A protein surface that mixes carboxylates with aromatic and aliphatic side chains poses a problem of compensation: a binder must cover the nonpolar patches while replacing the water it strips from nearby charges. Such a surface was the site here, on an (S)-ureidoglycine aminohydrolase cupin domain-containing protein from Pseudomonadota. All structures and binding outcomes were predicted by computer, and none was measured.

The target sequence was: MGVLNLKKLPEIAEDQLEDWGAVPEPIDSEPSLLRGLTLAENEDGSEVGVWTCTPGKWRRKIQDAEMCYFTHGSCTYTDEQGNVTEINAGDMVYFPAMSLGIWEIKEHSRNAYITYKSK

The starting design, a helical minibinder of 91 residues, was: RRRRRRRRRRRRRRYYNRVYRQLRRLFQRAVDAYDLFSDEDDGGGSSSSAAARARLDRIERLLWRVKNAEDDDEKEELIREFRREARAFLR

Backbone model:
């Protein structure tokens, strides 16, 4: 597999991203909707790509560690202890493995991500 | 020409075998995520857990359909649908 180049991520039109449908565990009656593009899915289980999400609340339950770099939007993440992290365009966010919490997407948001298994 | 068609069929078969292995890995990640966290709401029982289970069941059914589809266009559509569901499930 060669080098994969996704040019000018912030400028990619939404219709160039694939429809991924609703978030996995929505809290709202109208669930947030995802679009995305996976650049790589590796044999070790790591995944690299982009996702976008419309406004709404949903529960994040992720086994793998994750890094997200947000190019657009505004959201908060509330962890199990009630700590609120405010996330805006330009921010890089790291989620340790086994992170549980609640996303609240306030504006249509976009990020680049990598998920990977951590020890 | 017979050799050329045979070579194309072999390439196509190898491609779909590789794709299927990727889909199995995605499915396992979804299963692990569901199983690992499913007992945190012991007292709750719950509509969200049932919805997640139903979604996981749909993903599993799609995996089986990808394995068993013989038509390439049908296979590609099922692969797209599987990826859509599984990638969303893993967010």
């Amino acid at each position: 597999m060669g080098v994969l180049n996704l040019k000018k991520l912030p400028e990619i039109a939404e219709d160039q991203l694939e429809d991924w449908g609703a978030v996995p565990e929505p809290i709202d009656s109208e669930p947030s909707l995802l679009r995305g593009l996976t650049l790589a899915e590796n044999e070790d289980g790591s995944e690299v790509g982009v996702w976008t999400c419309t406004p709404g609340k949903w529960r994040r339950k992720i086994q793998d560690a994750e890094m997200c770099y947000f190019t657009h939007g505004s959201c908060t993440y509330t962890d199990e202890q009630g700590n609120v992290t405010e996330i805006n365009a330009g921010d890089m966010v790291y989620f340790p493995a086994m992170s549980l919490g609640i996303w609240e997407i306030k504006e249509h948001s976009r990020n680049a991500y990598i998920t990977y298994k951590s020890k | 020409r017979r050799r050329r068609r045979r070579r194309r069929r072999r390439r196509r078969r190898r491609y779909y075998n590789r794709v299927y292995r990727q889909l199995r890995r995605l499915f396992q990640r979804a299963v692990d995520a569901y199983d690992l966290f499913s007992d945190e709401d012991d007292g709750g029982g719950s509509s969200s857990s049932a919805a997640a289970r139903a979604r996981l069941d749909r993903i599993e059914r799609l995996l089986w359909r990808v394995k068993n589809a013989e038509d390439d266009d049908e296979k590609e559509e099922l692969i797209r649908e599987f990826r859509r569901e599984a990638r969303a499930f893993l967010r």

Each mutant was made from, and compared with, the best design so far, called the incumbent. Substitutions always refer to the binder.

Our model suggested that Leu36Glu with Arg91Lys hindered recognition of the target. Leu36, in helix 1, had lain against the target's Gln63 and Met98. The terminal Arg91 had rested among the target's Trp20, Leu34, Trp51, Trp58 and Tyr113, pairing with Glu47. Lysine lacks the flat guanidinium that suits aromatic rings, but the mutant had no reliable pose, and either substitution could have been responsible.

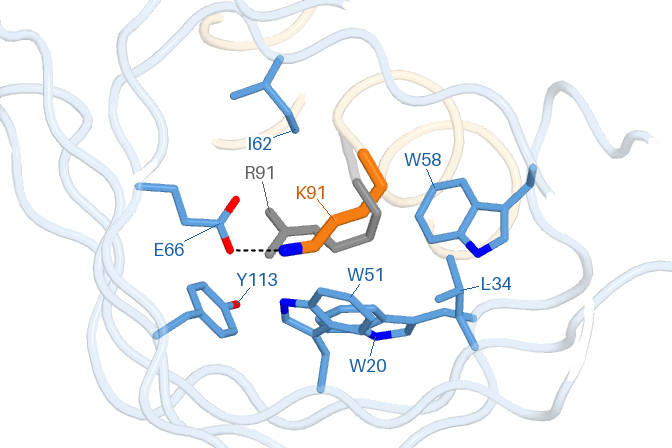
Arg91Lys near the target's Trp20, Trp51, Trp58 and Tyr113, with the old side chain gray, the new one orange and target residues blue. Only one of the repeated predictions is pictured each time, with dashes for its possible hydrogen bonds; only those that persist from model to model count as bonds in the text.

Per the model, Arg3Leu probably enhanced recognition, and this mutant became the incumbent. Neither residue at this helix 1 position touched the target steadily, so the contacts did not explain the gain.

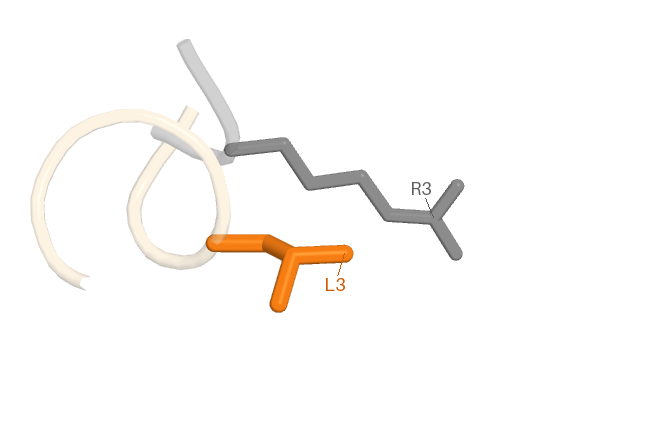
Arg3Leu, with no target residue close enough to be drawn.

If the binder took on Phe37Ile, its engagement was predicted to be severely impaired. Phe37, in helix 1, had nestled against the target's Lys61, Ile62, Met98 and Leu100. No dependable pose emerged, suggesting that a branched aliphatic group could not replace the broad ring.

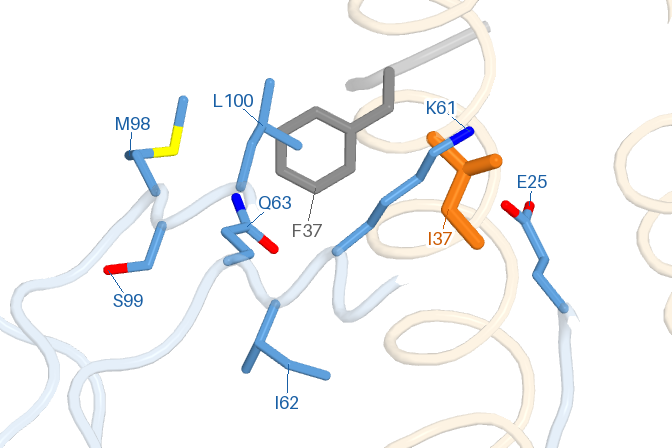
Phe37Ile laid onto the earlier pose, near the target's Lys61, Ile62, Met98 and Leu100.

The Phe37Tyr mutant was a weaker predicted binder than the incumbent. Its ring kept the target's Lys61 and Leu100 but exchanged Ile62 and Met98 for Arg59 and Glu80. The added hydroxyl may have drawn it toward more polar surroundings.

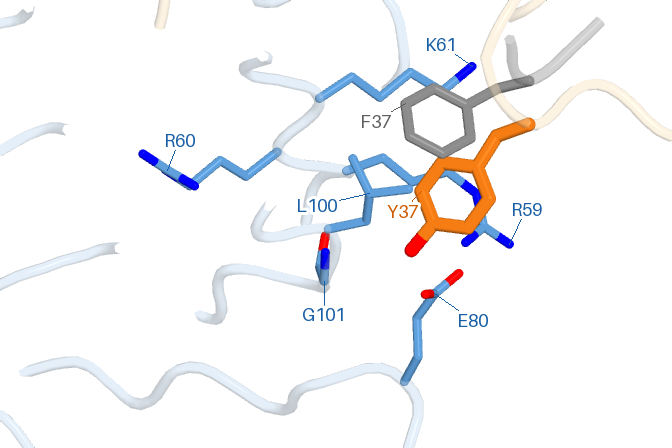
Phe37Tyr near the target's Arg59, Lys61, Glu80 and Leu100, with the old binder laid onto the new pose.

In the mutant combining Arg29Lys and Ala88Tyr, modelled recognition was far poorer. Arg29, in helix 1, had formed salt bridges to the target's Glu47 and Asp64 and hydrogen bonds to Gly45 and Thr115. Ala88, in helix 3, had sat against the target's Trp20. A reduced hydrogen-bonding network or crowding by tyrosine could explain why no credible complex formed.

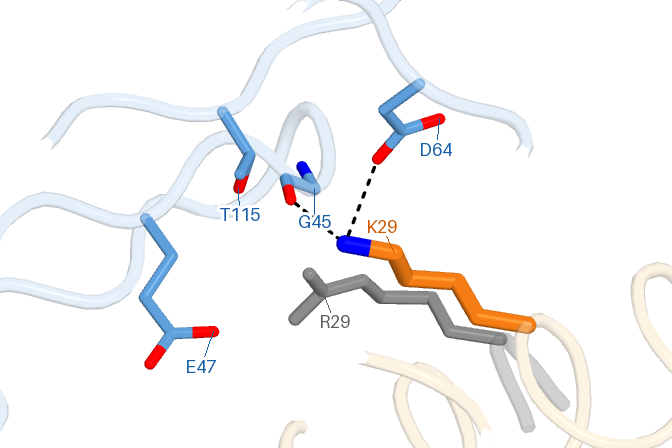
Arg29Lys near the target's Gly45, Glu47, Asp64 and Thr115.

Carrying Glu40Tyr, Ala52Leu and Arg87Lys, the binder was improved in predicted binding, and all three were carried forward. In helix 1, Glu40 had faced the like charge of the target's Glu80; tyrosine hydrogen-bonded to it instead and touched Leu100. In helix 2, Leu52 extended alanine's contact with the target's Glu25 to Pro24. In helix 3, Lys87 kept the target's Trp20, Thr38 and Glu41 while trading a salt bridge with Glu18 for one with Glu47. Relief of repulsion and fuller packing were plausible causes, though no substitution could be credited alone.

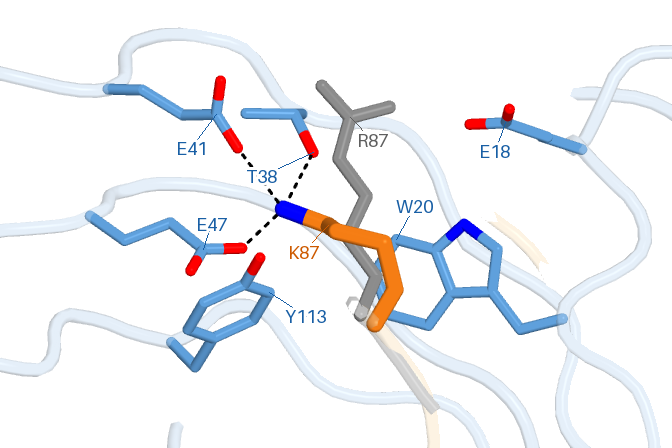
Arg87Lys near the target's Glu18, Trp20, Thr38, Glu41 and Glu47.

Our model suggested that Lys87Asp greatly hindered recognition. It placed a carboxylate where lysine had paired with the target's Glu41 and Glu47. Attraction presumably became repulsion, and no reliable pose remained.

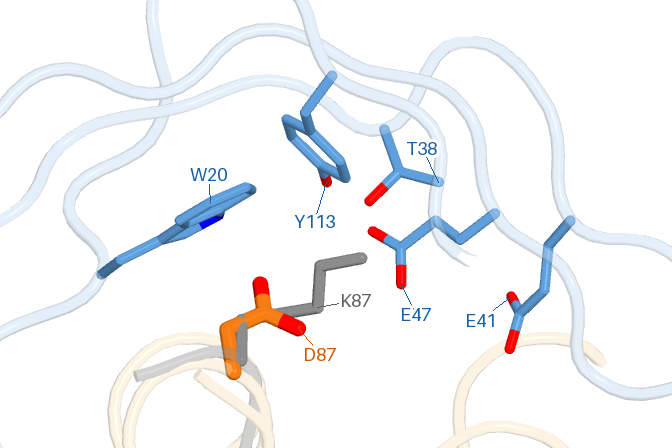
Lys87Asp near the target's Thr38, Glu41 and Glu47.

Per the model, Leu26Lys, Phe37His and Arg55Phe together probably impaired recognition severely. The mutant, which could not be placed with confidence, had altered a helix 1 leucine touching the target's Glu41, made ring 37 smaller and more polar, and removed a helix 2 hydrogen-bond donor to the backbone of the target's Ala22. These effects were inseparable.

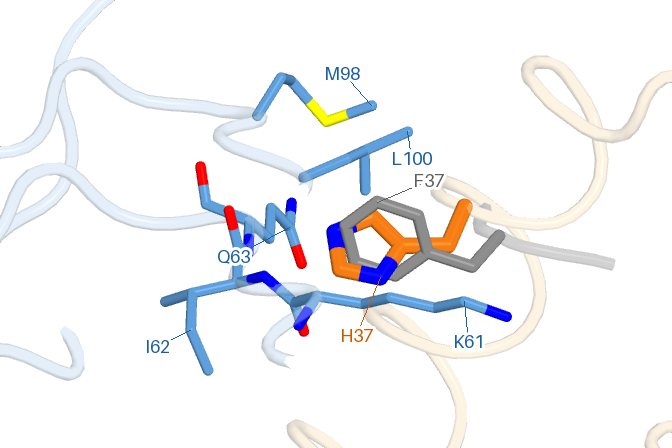
Phe37His laid onto the earlier pose, near the target's Lys61, Ile62, Met98 and Leu100.

If the binder took on Phe37Arg, Ser48Ala and Lys87Leu, its engagement was expected to be greatly impaired. Arginine brought a charge to the nonpolar patch beside the target's Lys61, alanine removed a hydrogen bond from helix 2 to the target's Glu25, and leucine could not form the salt bridges of Lys87. Any of these might have caused the loss of a convincing pose.

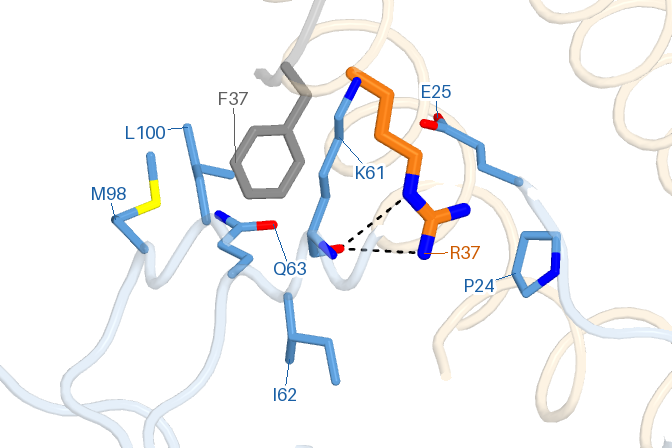
Phe37Arg near the target's Lys61, Ile62, Met98 and Leu100.

The mutant with Leu26Ala and Leu52Gln was a much weaker predicted binder. Ala26 no longer reached the target's Glu41, while Gln52 hydrogen-bonded to the target's Glu25 but gave up the packing on it and Pro24. Binder residues Arg55, Lys87 and Ala88 also lost contacts. The new polar bond apparently did not repay these losses.

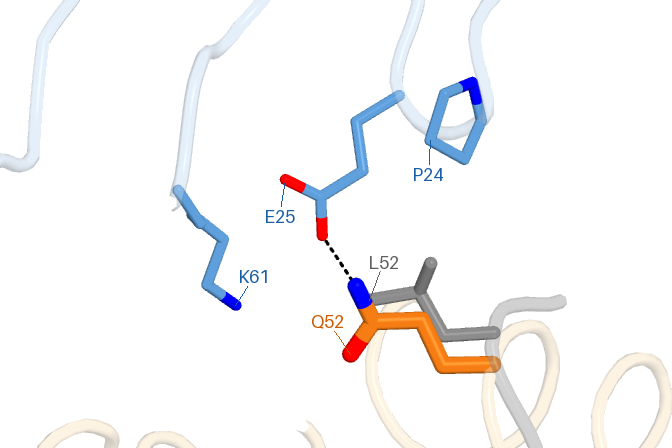
Leu52Gln near the target's Pro24, Glu25 and Lys61.

In the mutant bearing Asp32Asn, Phe37Leu and Arg83Asp, computed recognition was far poorer, with no trustworthy pose. Asp32, in helix 1, had only grazed the target's Gln63, whereas Arg83, in helix 3, had paired with the target's Glu18 and Glu41. Charge reversal there and removal of ring 37 were the likelier causes.

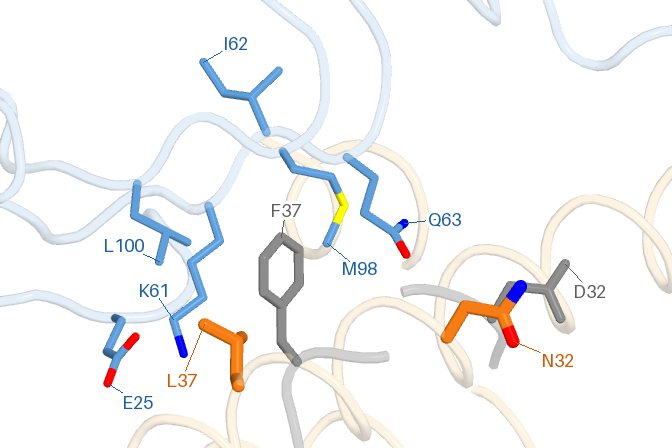
Phe37Leu and Asp32Asn near the target's Lys61, Gln63, Met98 and Leu100.

Carrying Arg84Leu, the binder was greatly impaired in predicted binding. Arg84, in helix 3, had paired with the target's Asp19 and lain along Trp20 and Gly21; leucine touched only Glu18. Withdrawal from this stretch of strand probably accounted for the decline.

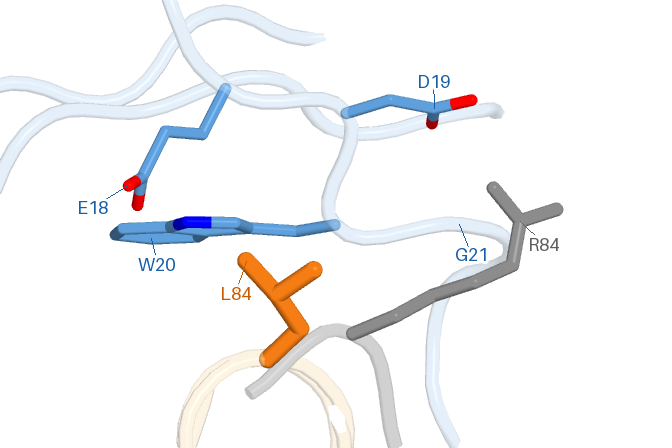
Arg84Leu near the target's Glu18, Asp19, Trp20 and Gly21.

Our model suggested that Leu26Ile, Leu52Thr and Arg91Val together hindered recognition. Ile26 scarcely reached the target's Glu41, and Thr52 replaced packing on the target's Pro24 and Glu25 with hydrogen bonds. Val91 kept the target's Trp20 and Trp51 but lost Leu34, Glu47, Trp58 and Tyr113. The binder shifted, perhaps because these side chains filled the site less well.

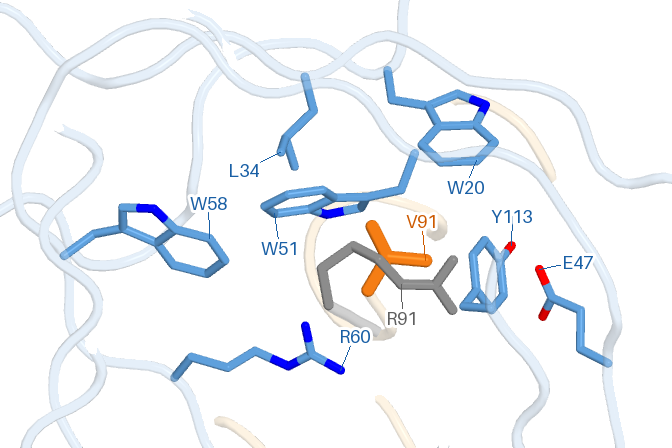
Arg91Val near the target's Trp20, Leu34, Trp51, Trp58 and Tyr113.

Per the model, Arg29Met, Phe37Tyr and Arg84His together probably impaired recognition severely. Met29 lost the salt bridge to the target's Glu47, and Tyr37 left the target's Ile62, Met98 and Leu100. His84 hydrogen-bonded to the target's Asp19 but abandoned Trp20 and Gly21. Tyrosine had been unfavorable alone, and the other losses may have compounded its effect.

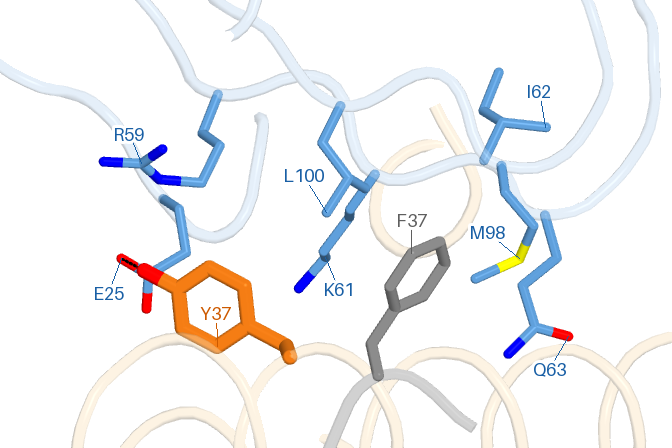
Phe37Tyr near the target's Arg59, Lys61, Ile62, Met98 and Leu100.

If the binder took on Phe37Leu alone, its engagement was predicted to be impaired. Leucine retained only the target's Lys61, and the binder's Tyr40 lost its contact with the target's Leu100. Hydrophobicity alone seemed insufficient without the shape of the phenyl ring.

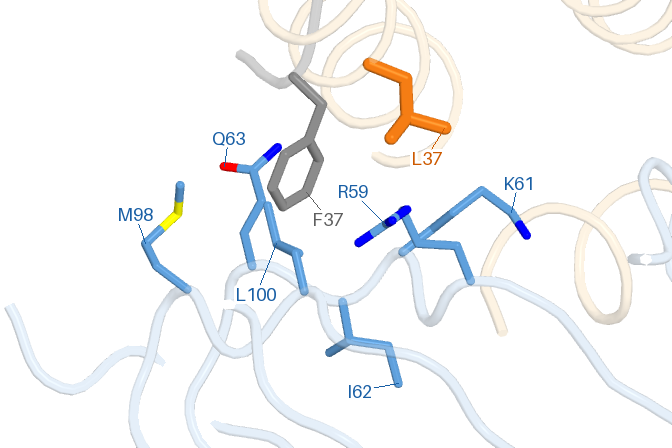
Phe37Leu near the target's Lys61, Ile62, Met98 and Leu100.

The Tyr40Arg mutant was about equal to the incumbent in predicted binding and was not retained. Arginine turned the hydrogen bond to the target's Glu80 into a salt bridge and still touched Leu100. Either side chain could apparently supply both a donor and a packing surface.

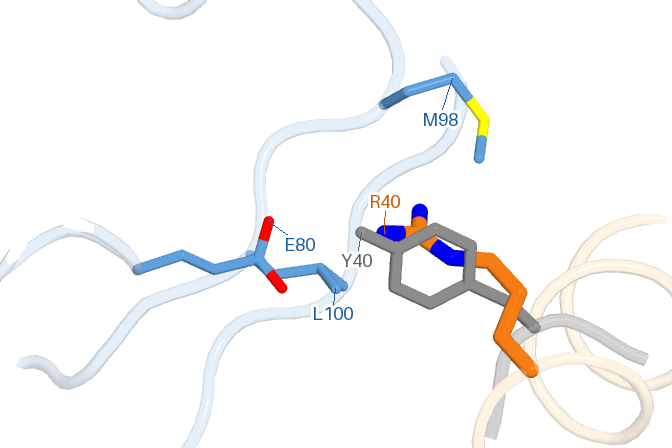
Tyr40Arg near the target's Glu80, Met98 and Leu100.

In the mutant with Arg25Glu, Leu36Asn and Arg84Asn, modelled recognition was roughly unchanged, and the incumbent stood. Glu25, in the binder's helix 1, lost arginine's contact with the target's Glu43, while Asn36 exchanged packing for a hydrogen bond to the target's Gln63. Asn84 hydrogen-bonded to the target's Glu18 and, unlike leucine, stayed against Asp19 and Trp20. A positive charge at position 84 thus seemed dispensable in this combination.

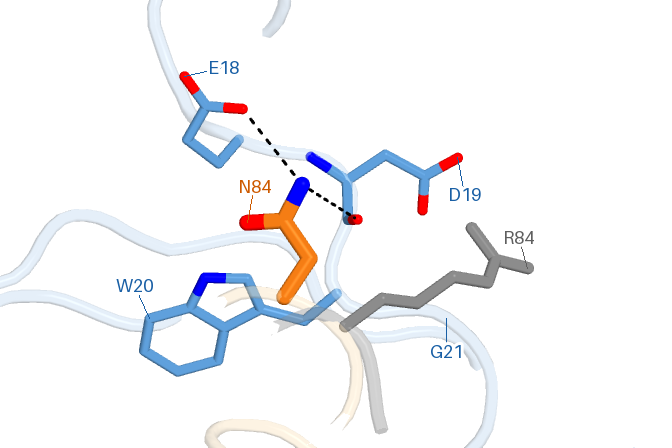
Arg84Asn near the target's Glu18, Asp19, Trp20 and Gly21.

Carrying Arg25Tyr, Asp32Gln and Lys87Leu, the binder was severely impaired in predicted binding and had no dependable pose. Positions 25 and 32 had made only modest contacts, with the target's Glu43 and Gln63 respectively. Loss of the Lys87 charge was therefore the chief suspect, although it was not isolated.

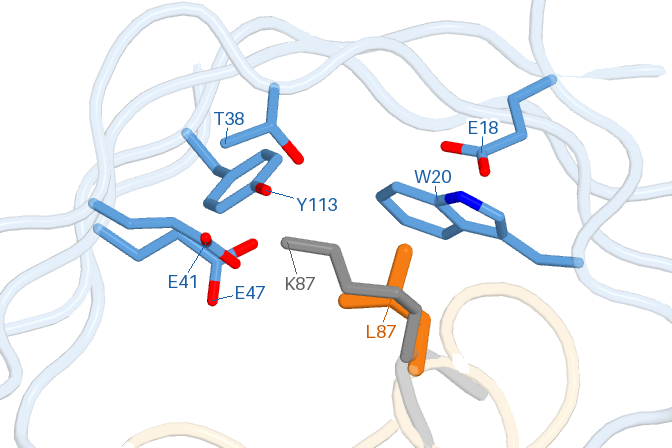
Lys87Leu laid onto the earlier pose, near the target's Trp20, Thr38, Glu41 and Glu47.

Our model suggested that Gln22Asn with Ala88Gly enhanced recognition, and the mutant became the incumbent. In helix 1, Gln22 had merely brushed the target's Glu41, whereas asparagine hydrogen-bonded to it. Gly88 replaced alanine's packing on the target's Trp20 with a hydrogen bond between the two backbones. Removing the methyl group may have allowed a closer approach, but the two contributions were not separated.

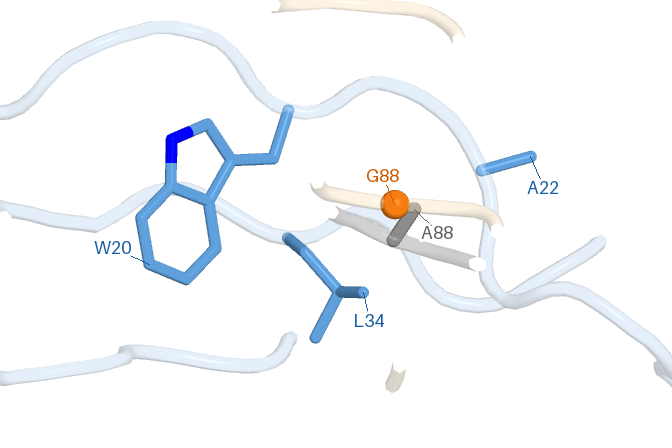
Ala88Gly near the target's Trp20, Ala22 and Leu34.

This mutant was the best design overall, with a confidently modelled interface and far better predicted binding than the starting design. It carried Arg3Leu, Gln22Asn, Glu40Tyr, Ala52Leu, Arg87Lys and Ala88Gly.

Its sequence was: RRLRRRRRRRRRRRYYNRVYRNLRRLFQRAVDAYDLFSDYDDGGGSSSSAALRARLDRIERLLWRVKNAEDDDEKEELIREFRREAKGFLR

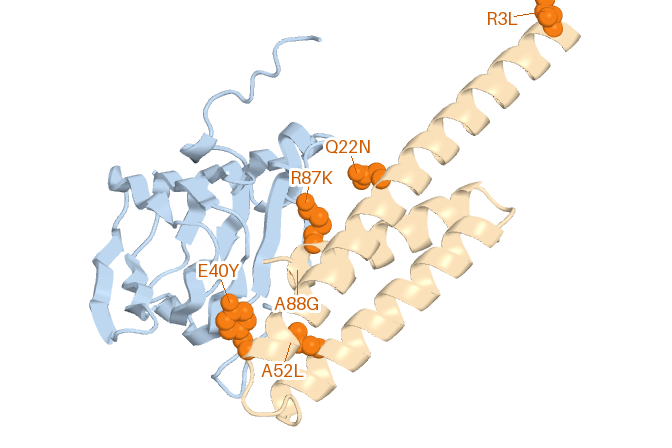
The whole final complex, with the target pale blue, the binder pale orange and side chains that differ from the start as orange spheres.

The predictions favored two packing anchors on the binder: Phe37 on the target's Lys61, Ile62, Met98 and Leu100, and Arg91 among the target's Trp20, Trp51, Trp58 and Tyr113. Every replacement of either fared worse, although Arg91 was never changed alone. They also favored positive charges facing the target's carboxylates, most clearly at binder position 87 and, on evidence from combined substitutions, at 29 and 83.

Around these, the predictions favored a binder with tyrosine or arginine at 40 and a polar side chain at 84 able to stay against the target's Asp19 and Trp20. Leucine at 26 and 52, asparagine at 22 and glycine at 88 had support only from combinations. The features to avoid were acidic groups facing the target's glutamates, anything but phenylalanine at 37, leucine at 84 and, less certainly, leucine at 87 or bulk at 88.